The target was adenylate kinase from Acetobacteraceae.

Target sequence: MPVPHRILILGNSGSGKTWLAQTLAHRLLSTAIELDTLHWLPGGFQQRRPPEAARSAVRDHALAEKWVIEGVFGWLAAEAIPRTQRLIWLVVPEEECVRNLESHPTKSGEDDASRSALFQWCREYRTRQNANAFAGHQGLYDQFTGEKHILASRQEIACFLSEFP

Starting nanobody, numbered sequentially along the chain: EVQLVESGGGLVQPGGSLRLSCAASGSFFDDFMPAWYRQAPGKGRELVAGIFSSGSPIYADSVKGRFTISRDNAKNTLYLQMNSLRPEDTAVYYCAFLEFSDSSYRTKTYWGQGTLVTVSS

Co-folded model of the target and the binder:
């Protein structure tokens, strides 16, 4: 069976997407790509890319033969779908995602209200009605016809990795 | 592109009230949270209040119980009702739209022009 070369990982903030993407990329001798880095411009003060420029950047990276792309931004992930061979959706409970975010050190420039806003945004994953929330990720997952997996816990992620590819 | 226009600032005595409005035009991306920021003289901008699409508000501790954020989706307008005003609330107030990422919030630079609120006897 051919080993998958192009993997897309969806999920909420704090669900472990980045760690999983890096782990898979190391095993595949491939590149892990965070949608964050395509959505935001590089540099000291971050600004977002114009939307079509971000979409084009995703499409350009997706042209490569090998990659692991991950992120919360469903509207960007959709641009990689046509070249995706395996789709993974991390559906980790929201309160666990929030705990994971809370364990990170406070970043320079964050105040308590701004951190609380991030945690609340994370908690609302299932109630928001947009491309970056549960419903948007579910829509992408349900429409995908290739090999796909839902991983709902750290144990399920660990089990998946023990059997990977 | 998003354009934001604030109104409702002015001079008010301590204990008074003001209502700020922010009219938004243009397209929004998913996951923007409308918010109010303020900047007092010689200080950095700070988040005052935000309101999620769910209607859930968030407030800075310094304004909880005194300020109320609300939105009127039909009018594409954001409001900040400021009651029990104190001299420490004196600042330029900005309407903004915040965007979140996987590991932190990130400020989007859609700022209004600002409206001055002065609380002075």
């Amino acid at each position: 069976m051919p080993v998958p070369h192009r993997i897309l990982i969806l999920g909420n903030s704090g669900s472990g997407k980045t760690w999983l993407a890096q782990t898979l990329a190391h095993r595949l001798l491939s590149t892990a790509i965070e949608l964050d880095t395509l959505h935001w411009l590089p540099g000291g003060f971050q600004q977002r890319r114009p939307p079509e420029a971000a979409r084009s950047a995703v499409r350009d990276h997706a042209l490569a033969e090998k990659w692991v792309i991950e992120g919360v931004f469903g509207w960007l992930a959709a641009e990689a779908i046509p070249r995706t061979q395996r789709l993974i959706w991390l559906v980790v409970p929201e309160e666990e995602c929030v705990r994971n975010l809370e364990s990170h050190p406070t970043k320079s420039g964050e105040d308590d209200a701004s951190r609380s806003a991030l945690f609340q945004w994370c908690r609302e994953y299932r109630t928001r009605q947009n491309a970056n929330a549960f419903a948007g990720h579910q829509g992408l997952y349900d429409q995908f016809t290739g090999e796909k997996h839902i991983l709902a816990s750290r144990q399920e992620i660990a089990c998946f990795l023990s059997e990977f590819p | 592109e998003v354009q934001l226009v604030e109104s409702g600032g002015g001079l008010v005595q301590p204990g008074g009230s003001l209502r700020l409005s922010c009219a938004a035009s243009g397209s929004f991306f998913d996951d923007f949270m409308p918010a109010w920021y303020r900047q007092a003289p010689g200080k950095g901008r700070e988040l005052v209040a935000g309101i999620f699409s769910s209607g859930s508000p968030i407030y800075a501790d310094s304004v909880k119980g005194r300020f109320t954020i609300s939105r009127d989706n039909a009018k594409n307008t954001l409001y900040l009702q400021m009651n029990s005003l104190r001299p420490e609330d004196t600042a330029v107030y900005y309407c903004a739209f915040l965007e979140f990422s996987d590991s932190s919030y990130r400020t989007k630079t859609y700022w209004g022009q600002g409206t001055l609120v002065t609380v002075s006897s």

Binding was never measured; all structures and outcomes here are computed predictions.

The first candidate, M33S/D102T, made for a far worse predicted binder than the starting design. In CDR1, serine lost methionine's packing on target A117. In CDR3, threonine avoided the like charges of target D36 and E70 but gave up the salt bridge to K17. Either loss could have mattered.

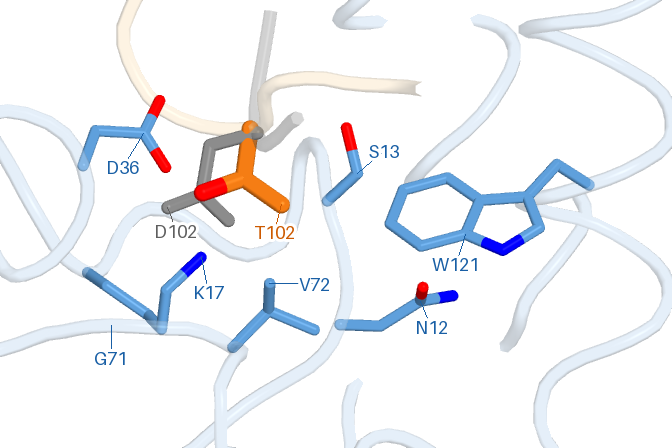
D102T near target S13, K17, D36 and V72, with the old side chain gray, the new one orange and target residues blue. The close-ups each come from a single predicted structure, whose polar contacts are dashed; some don't hold up in repeat predictions, and the text doesn't count them.

Swapped into the current lead, still the starting design, F52Y/E99H/F100V severely impaired predicted binding. No reliable pose emerged, leaving only the old contacts as clues. F52 in CDR2 and F100 in CDR3 had covered the target helix around A117 and W121, while binder E99 had formed a salt bridge with target R48 that histidine was unlikely to replace.

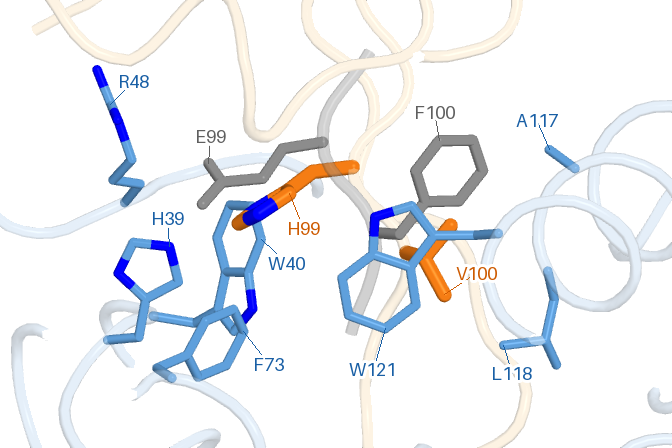
E99H/F100V with target H39, W40, R48 and W121.

With D30F/F32W/R106E, modelled binding appeared diminished. In CDR1, F30 made a backbone hydrogen bond to target N130, and W32 reached target R48. The charge reversal in CDR3, however, traded target W40 and Q46 for F45 and K107, perhaps outweighing those gains.

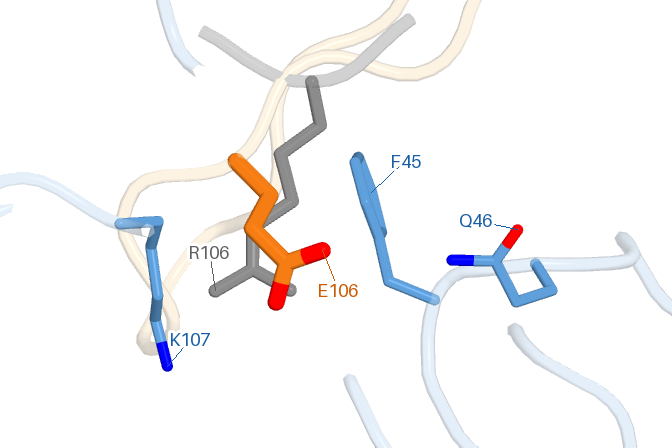
R106E near target F45, Q46 and K107, with the old binder overlaid on the new pose.

Bearing D31S/S54H, the nanobody was predicted to bind far less strongly, and its placement was uncertain. D31 in CDR1 had paired with target R128 and hydrogen-bonded to W121, N130 and N132, a network that a short, neutral serine could hardly maintain. S54 in CDR2 had hydrogen-bonded to target E124.

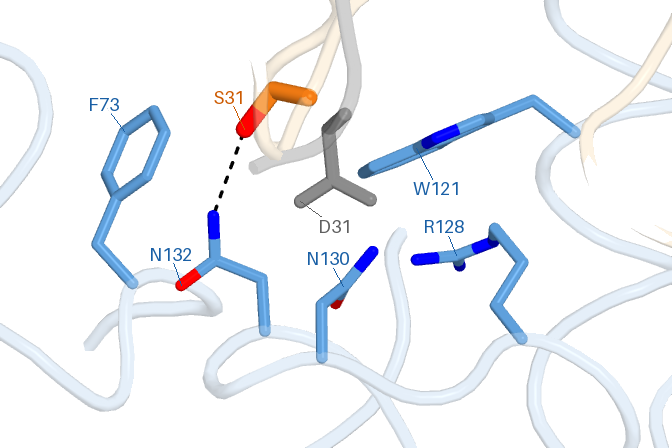
D31S among target W121, R128, N130 and N132.

Per the model, F29L/Y105S/K108R probably impaired recognition. L29 in CDR1 found target R48, P51 and W75, and R108 in CDR3 lay against target W40, Q46 and Q47. This new packing may not have repaid the removal of the Y105 ring from target E110 and S114.

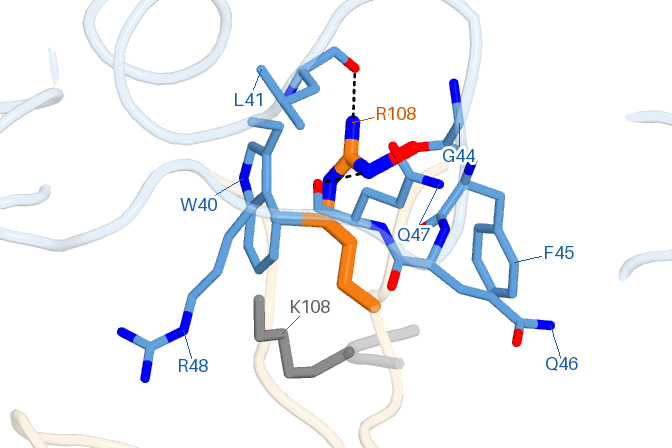
K108R near target W40, Q46 and Q47, with the old binder overlaid on the new pose.

The F100P/S104L candidate was predicted to associate far less readily than the current lead. In CDR3, proline kept target W121 but lost A117 and L118, while leucine reached target H104, E110 and L118. The pose shifted, plausibly because a constrained backbone or added bulk reshaped the loop.

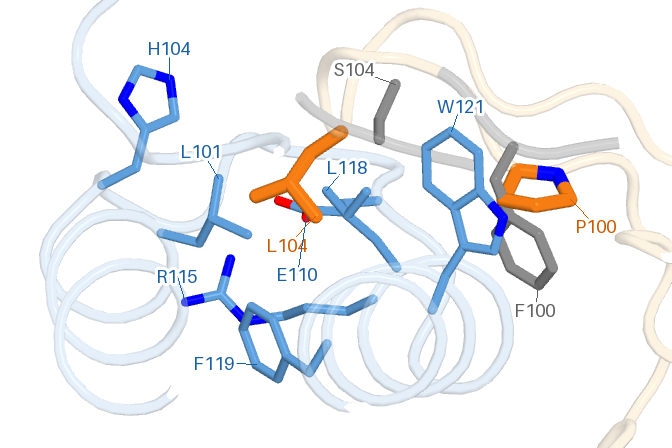
F100P/S104L with target H104, E110, L118 and W121.

E99D/S103R, both in CDR3, made for a far worse computed binder, with no dependable pose. Aspartate may have been too short to reach target H39 and R48, or arginine too large where serine had only grazed target L101 and L118.

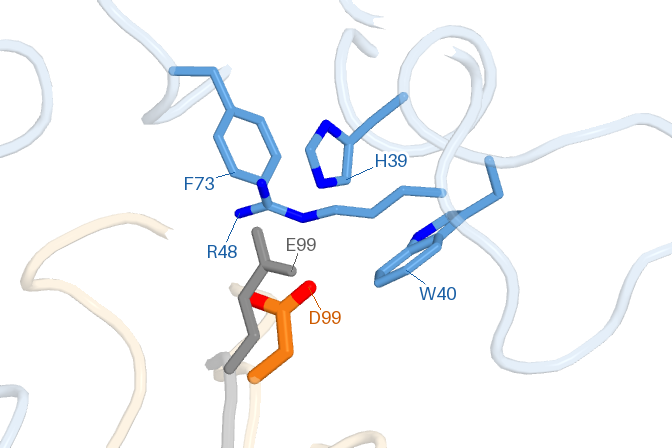
E99D beside target H39, W40 and R48.

Introducing D31E/S104R impaired predicted binding. Despite keeping its charge, E31 lost the network around target R128 and merely brushed R48, suggesting that side-chain length mattered there. Binder R104 settled against target F45.

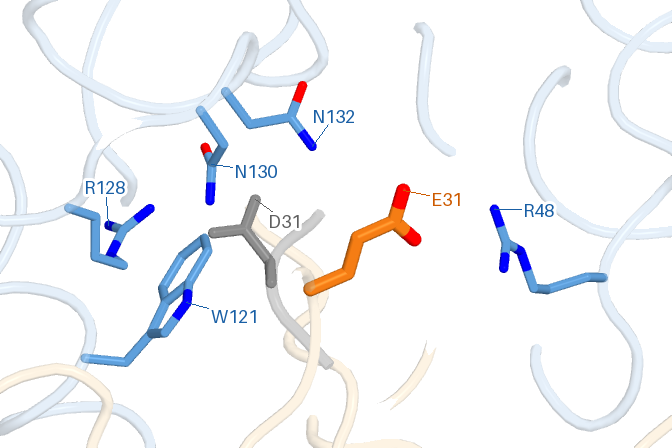
D31E with target R48, W121, R128 and N130.

In the presence of D30N/D31Q/F100V, modelled binding appeared greatly diminished. The complex could not be placed with confidence. This candidate removed both the CDR1 charge that paired with target R128 and the CDR3 ring on the target helix; binder D30 had barely reached target N130.

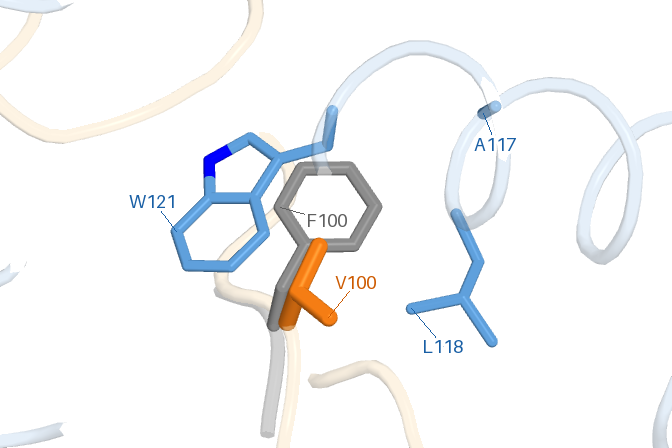
F100V beside target A117, L118 and W121.

Carrying F32L/F52L/F100L, the nanobody was expected to bind far less strongly, again without a trustworthy pose. Binder F32 had made no stable contact, so suspicion fell on the other two rings, whose broad faces against target A117 and W121 leucine might not have matched.

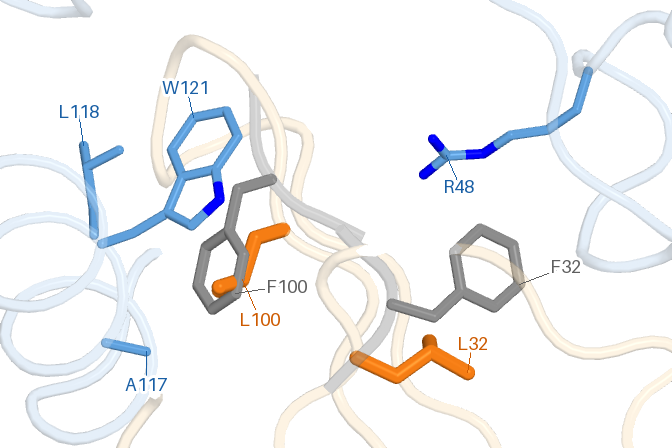
F32L/F100L with target R48, A117, L118 and W121.

According to the model, S101F/R106Y probably weakened recognition. In CDR3, F101 packed against target D36, W40, F45 and F73, but the loop lost its backbone hydrogen bonds to target S13. Y106 also left target W40 and Q46. Added aromatic surface apparently did not compensate.

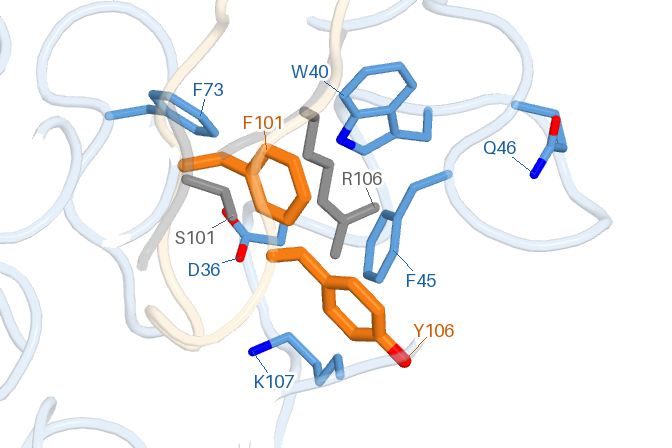
S101F/R106Y among target D36, W40, F45 and K107.

The F32L/S53D/K108L candidate was predicted to associate more readily and became the current lead. Neither L32 in CDR1 nor D53 in CDR2 held a lasting contact. In CDR3, lysine had only skirted target R48, whereas leucine packed against R48 and W40. Replacing a positive charge beside arginine with a nonpolar group was a plausible benefit, though no substitution was tested alone.

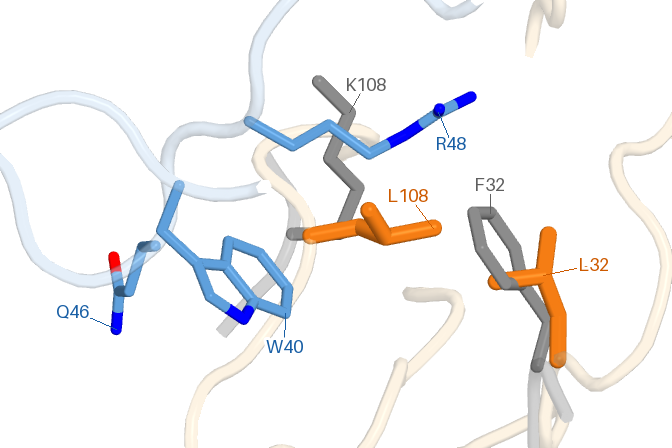
F32L/K108L near target W40, Q46 and R48.

D53S/F100Y made for a far worse predicted binder than this new lead, and no convincing pose was found. The added hydroxyl may have been unwelcome against target A117, L118 and W121, but the CDR2 reversion could also have contributed.

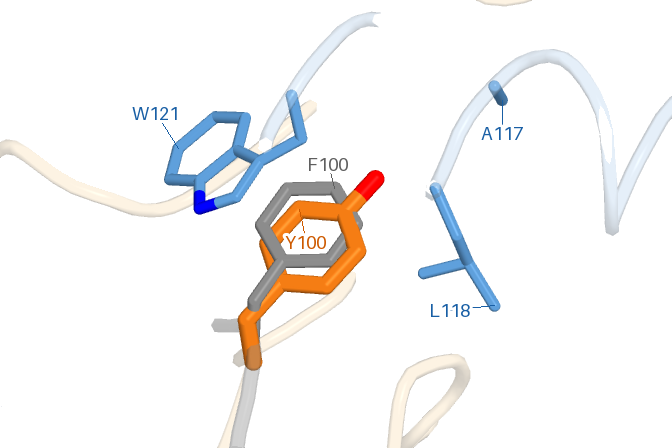
F100Y beside target A117, L118 and W121.

Swapped into the current lead, S104G/Y110T boosted predicted binding and was carried forward. Both CDR3 substitutions surrendered hydrogen bonds, to target K107 and R48 respectively, so their own contacts did not explain the gain. Perhaps smaller residues let the loops settle: binder E99 gained a hydrogen bond to target W40, binder S56 gained one to target E124, and binder M33 packed on target A117.

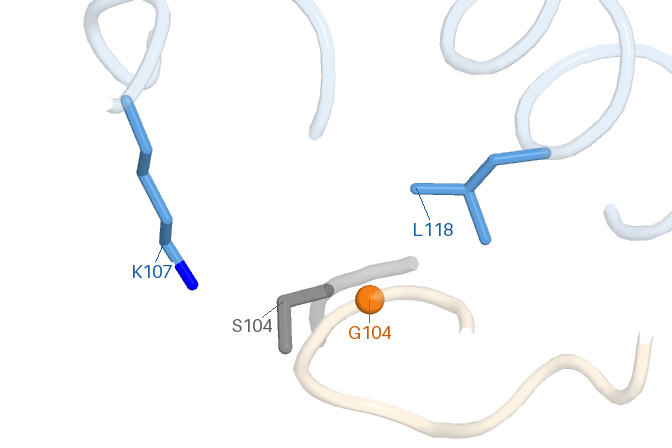
S104G near target K107 and L118.

With Y59F/G104K, modelled binding appeared essentially unaffected, and the current lead stayed. Either ring at CDR2 position 59 only grazed target A113. K104 formed salt bridges with target E34 and D36, possibly offset by its CDR3 neighbors losing contacts with target V72 and D36.

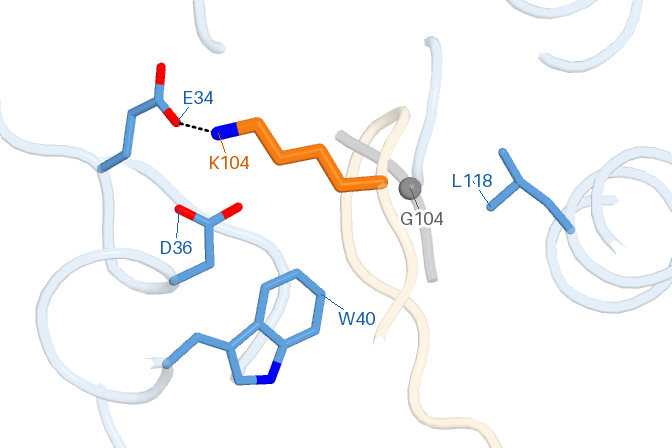
G104K with target E34, D36 and W40.

Bearing F100Y/Y105V, the nanobody was predicted to bind far less strongly. Y100 touched the same target residues as phenylalanine, so any cost of its hydroxyl was not evident from the contacts. V105 exchanged target E110 and S114 for L118, and binder M33 and framework L47 lost packing on the same helix.

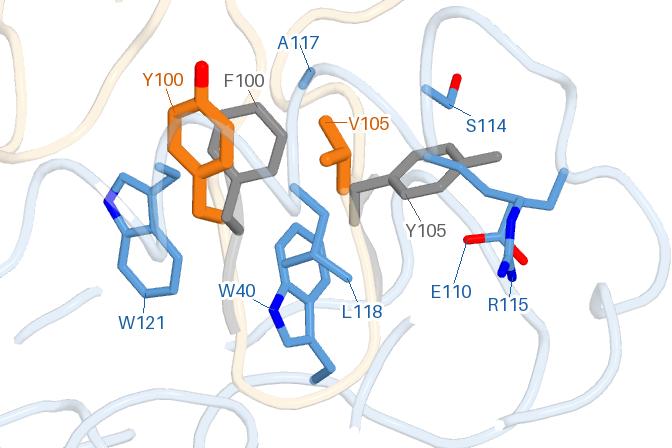
F100Y/Y105V with target E110, S114, L118 and W121.

Per the model, F52L/I58M/R106W probably impaired recognition. In CDR2, M58 preserved isoleucine's contacts, but L52 lost target A117 and W121, keeping only Q120. W106 moved to target S114 and A117, abandoning arginine's packing on target W40 and its hydrogen bonds to the G44 and Q47 backbone.

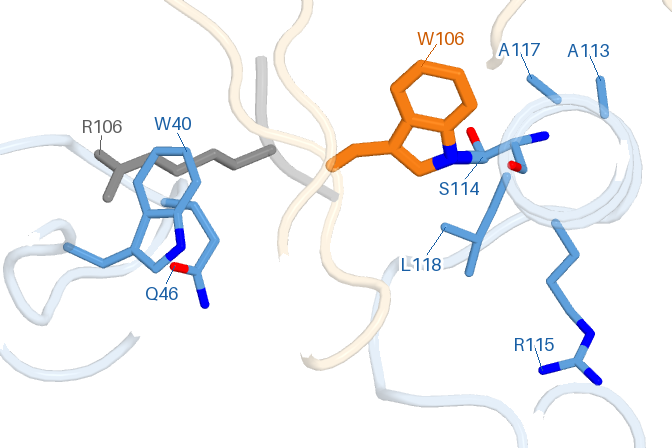
R106W with target W40, S114 and A117.

The F29Y/S56Y/F100I candidate was predicted to associate less readily than the current lead. Y29 gained a hydrogen bond to target R48, while Y56 in CDR2 traded one with target E124 for packing on Q120. I100 kept phenylalanine's partners, but binder E99 and R106 each lost a hydrogen bond, hinting at a less well seated CDR3.

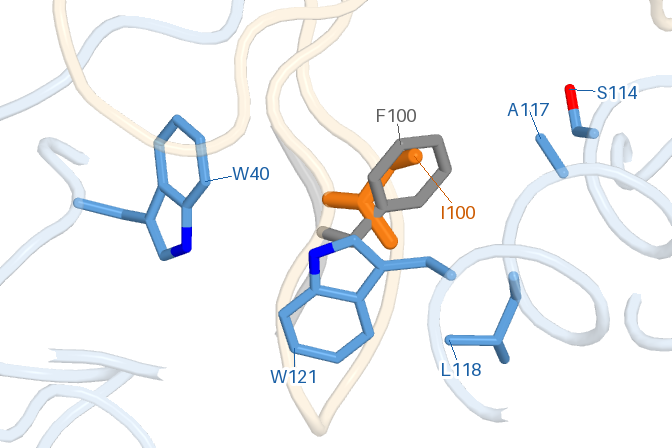
F100I beside target A117, L118 and W121.

The best design overall carried F32L/S53D/S104G/K108L/Y110T and was predicted to bind far better than the start, with a confidently modelled interface.

Final sequence: EVQLVESGGGLVQPGGSLRLSCAASGSFFDDLMPAWYRQAPGKGRELVAGIFDSGSPIYADSVKGRFTISRDNAKNTLYLQMNSLRPEDTAVYYCAFLEFSDSGYRTLTTWGQGTLVTVSS

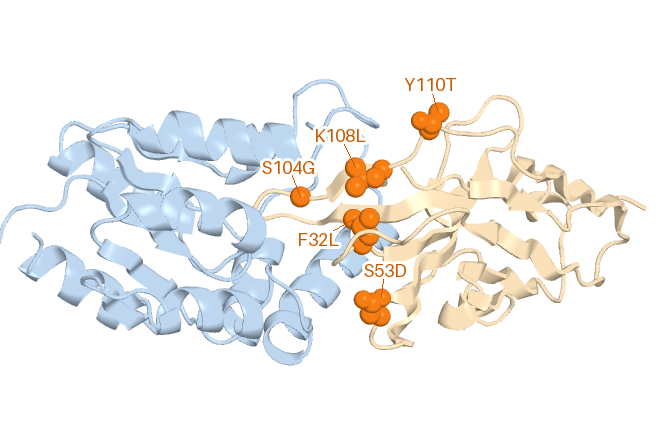
The final complex, with the target pale blue, the binder pale orange and side chains differing from the start as orange spheres.

Taken together, the predictions favored hydrophobic cover for the target helix from A113 to W121. Binder F52, F100 and Y105 supplied aromatic rings, supported by M33, L47 and I58. Every candidate that replaced one of those rings fared worse, although always alongside other substitutions.

Around that patch, they favored polar side chains of particular reach: aspartate at binder position 31 for target W121, R128, N130 and N132; glutamate at 99 for target H39 and W40; aspartate at 102 for target K17; and arginine at 106 for target W40 and the nearby backbone. Binder serines 54 and 56 served target E124, and serines 101 and 103 served target D36.

Room for predicted improvement lay at the margins, in combinations that included leucine at binder position 108 and smaller residues at 104 and 110. The predictions argued against trading established contacts for extra bulk, and against assuming that conservative substitutions such as D31E or F100Y were harmless.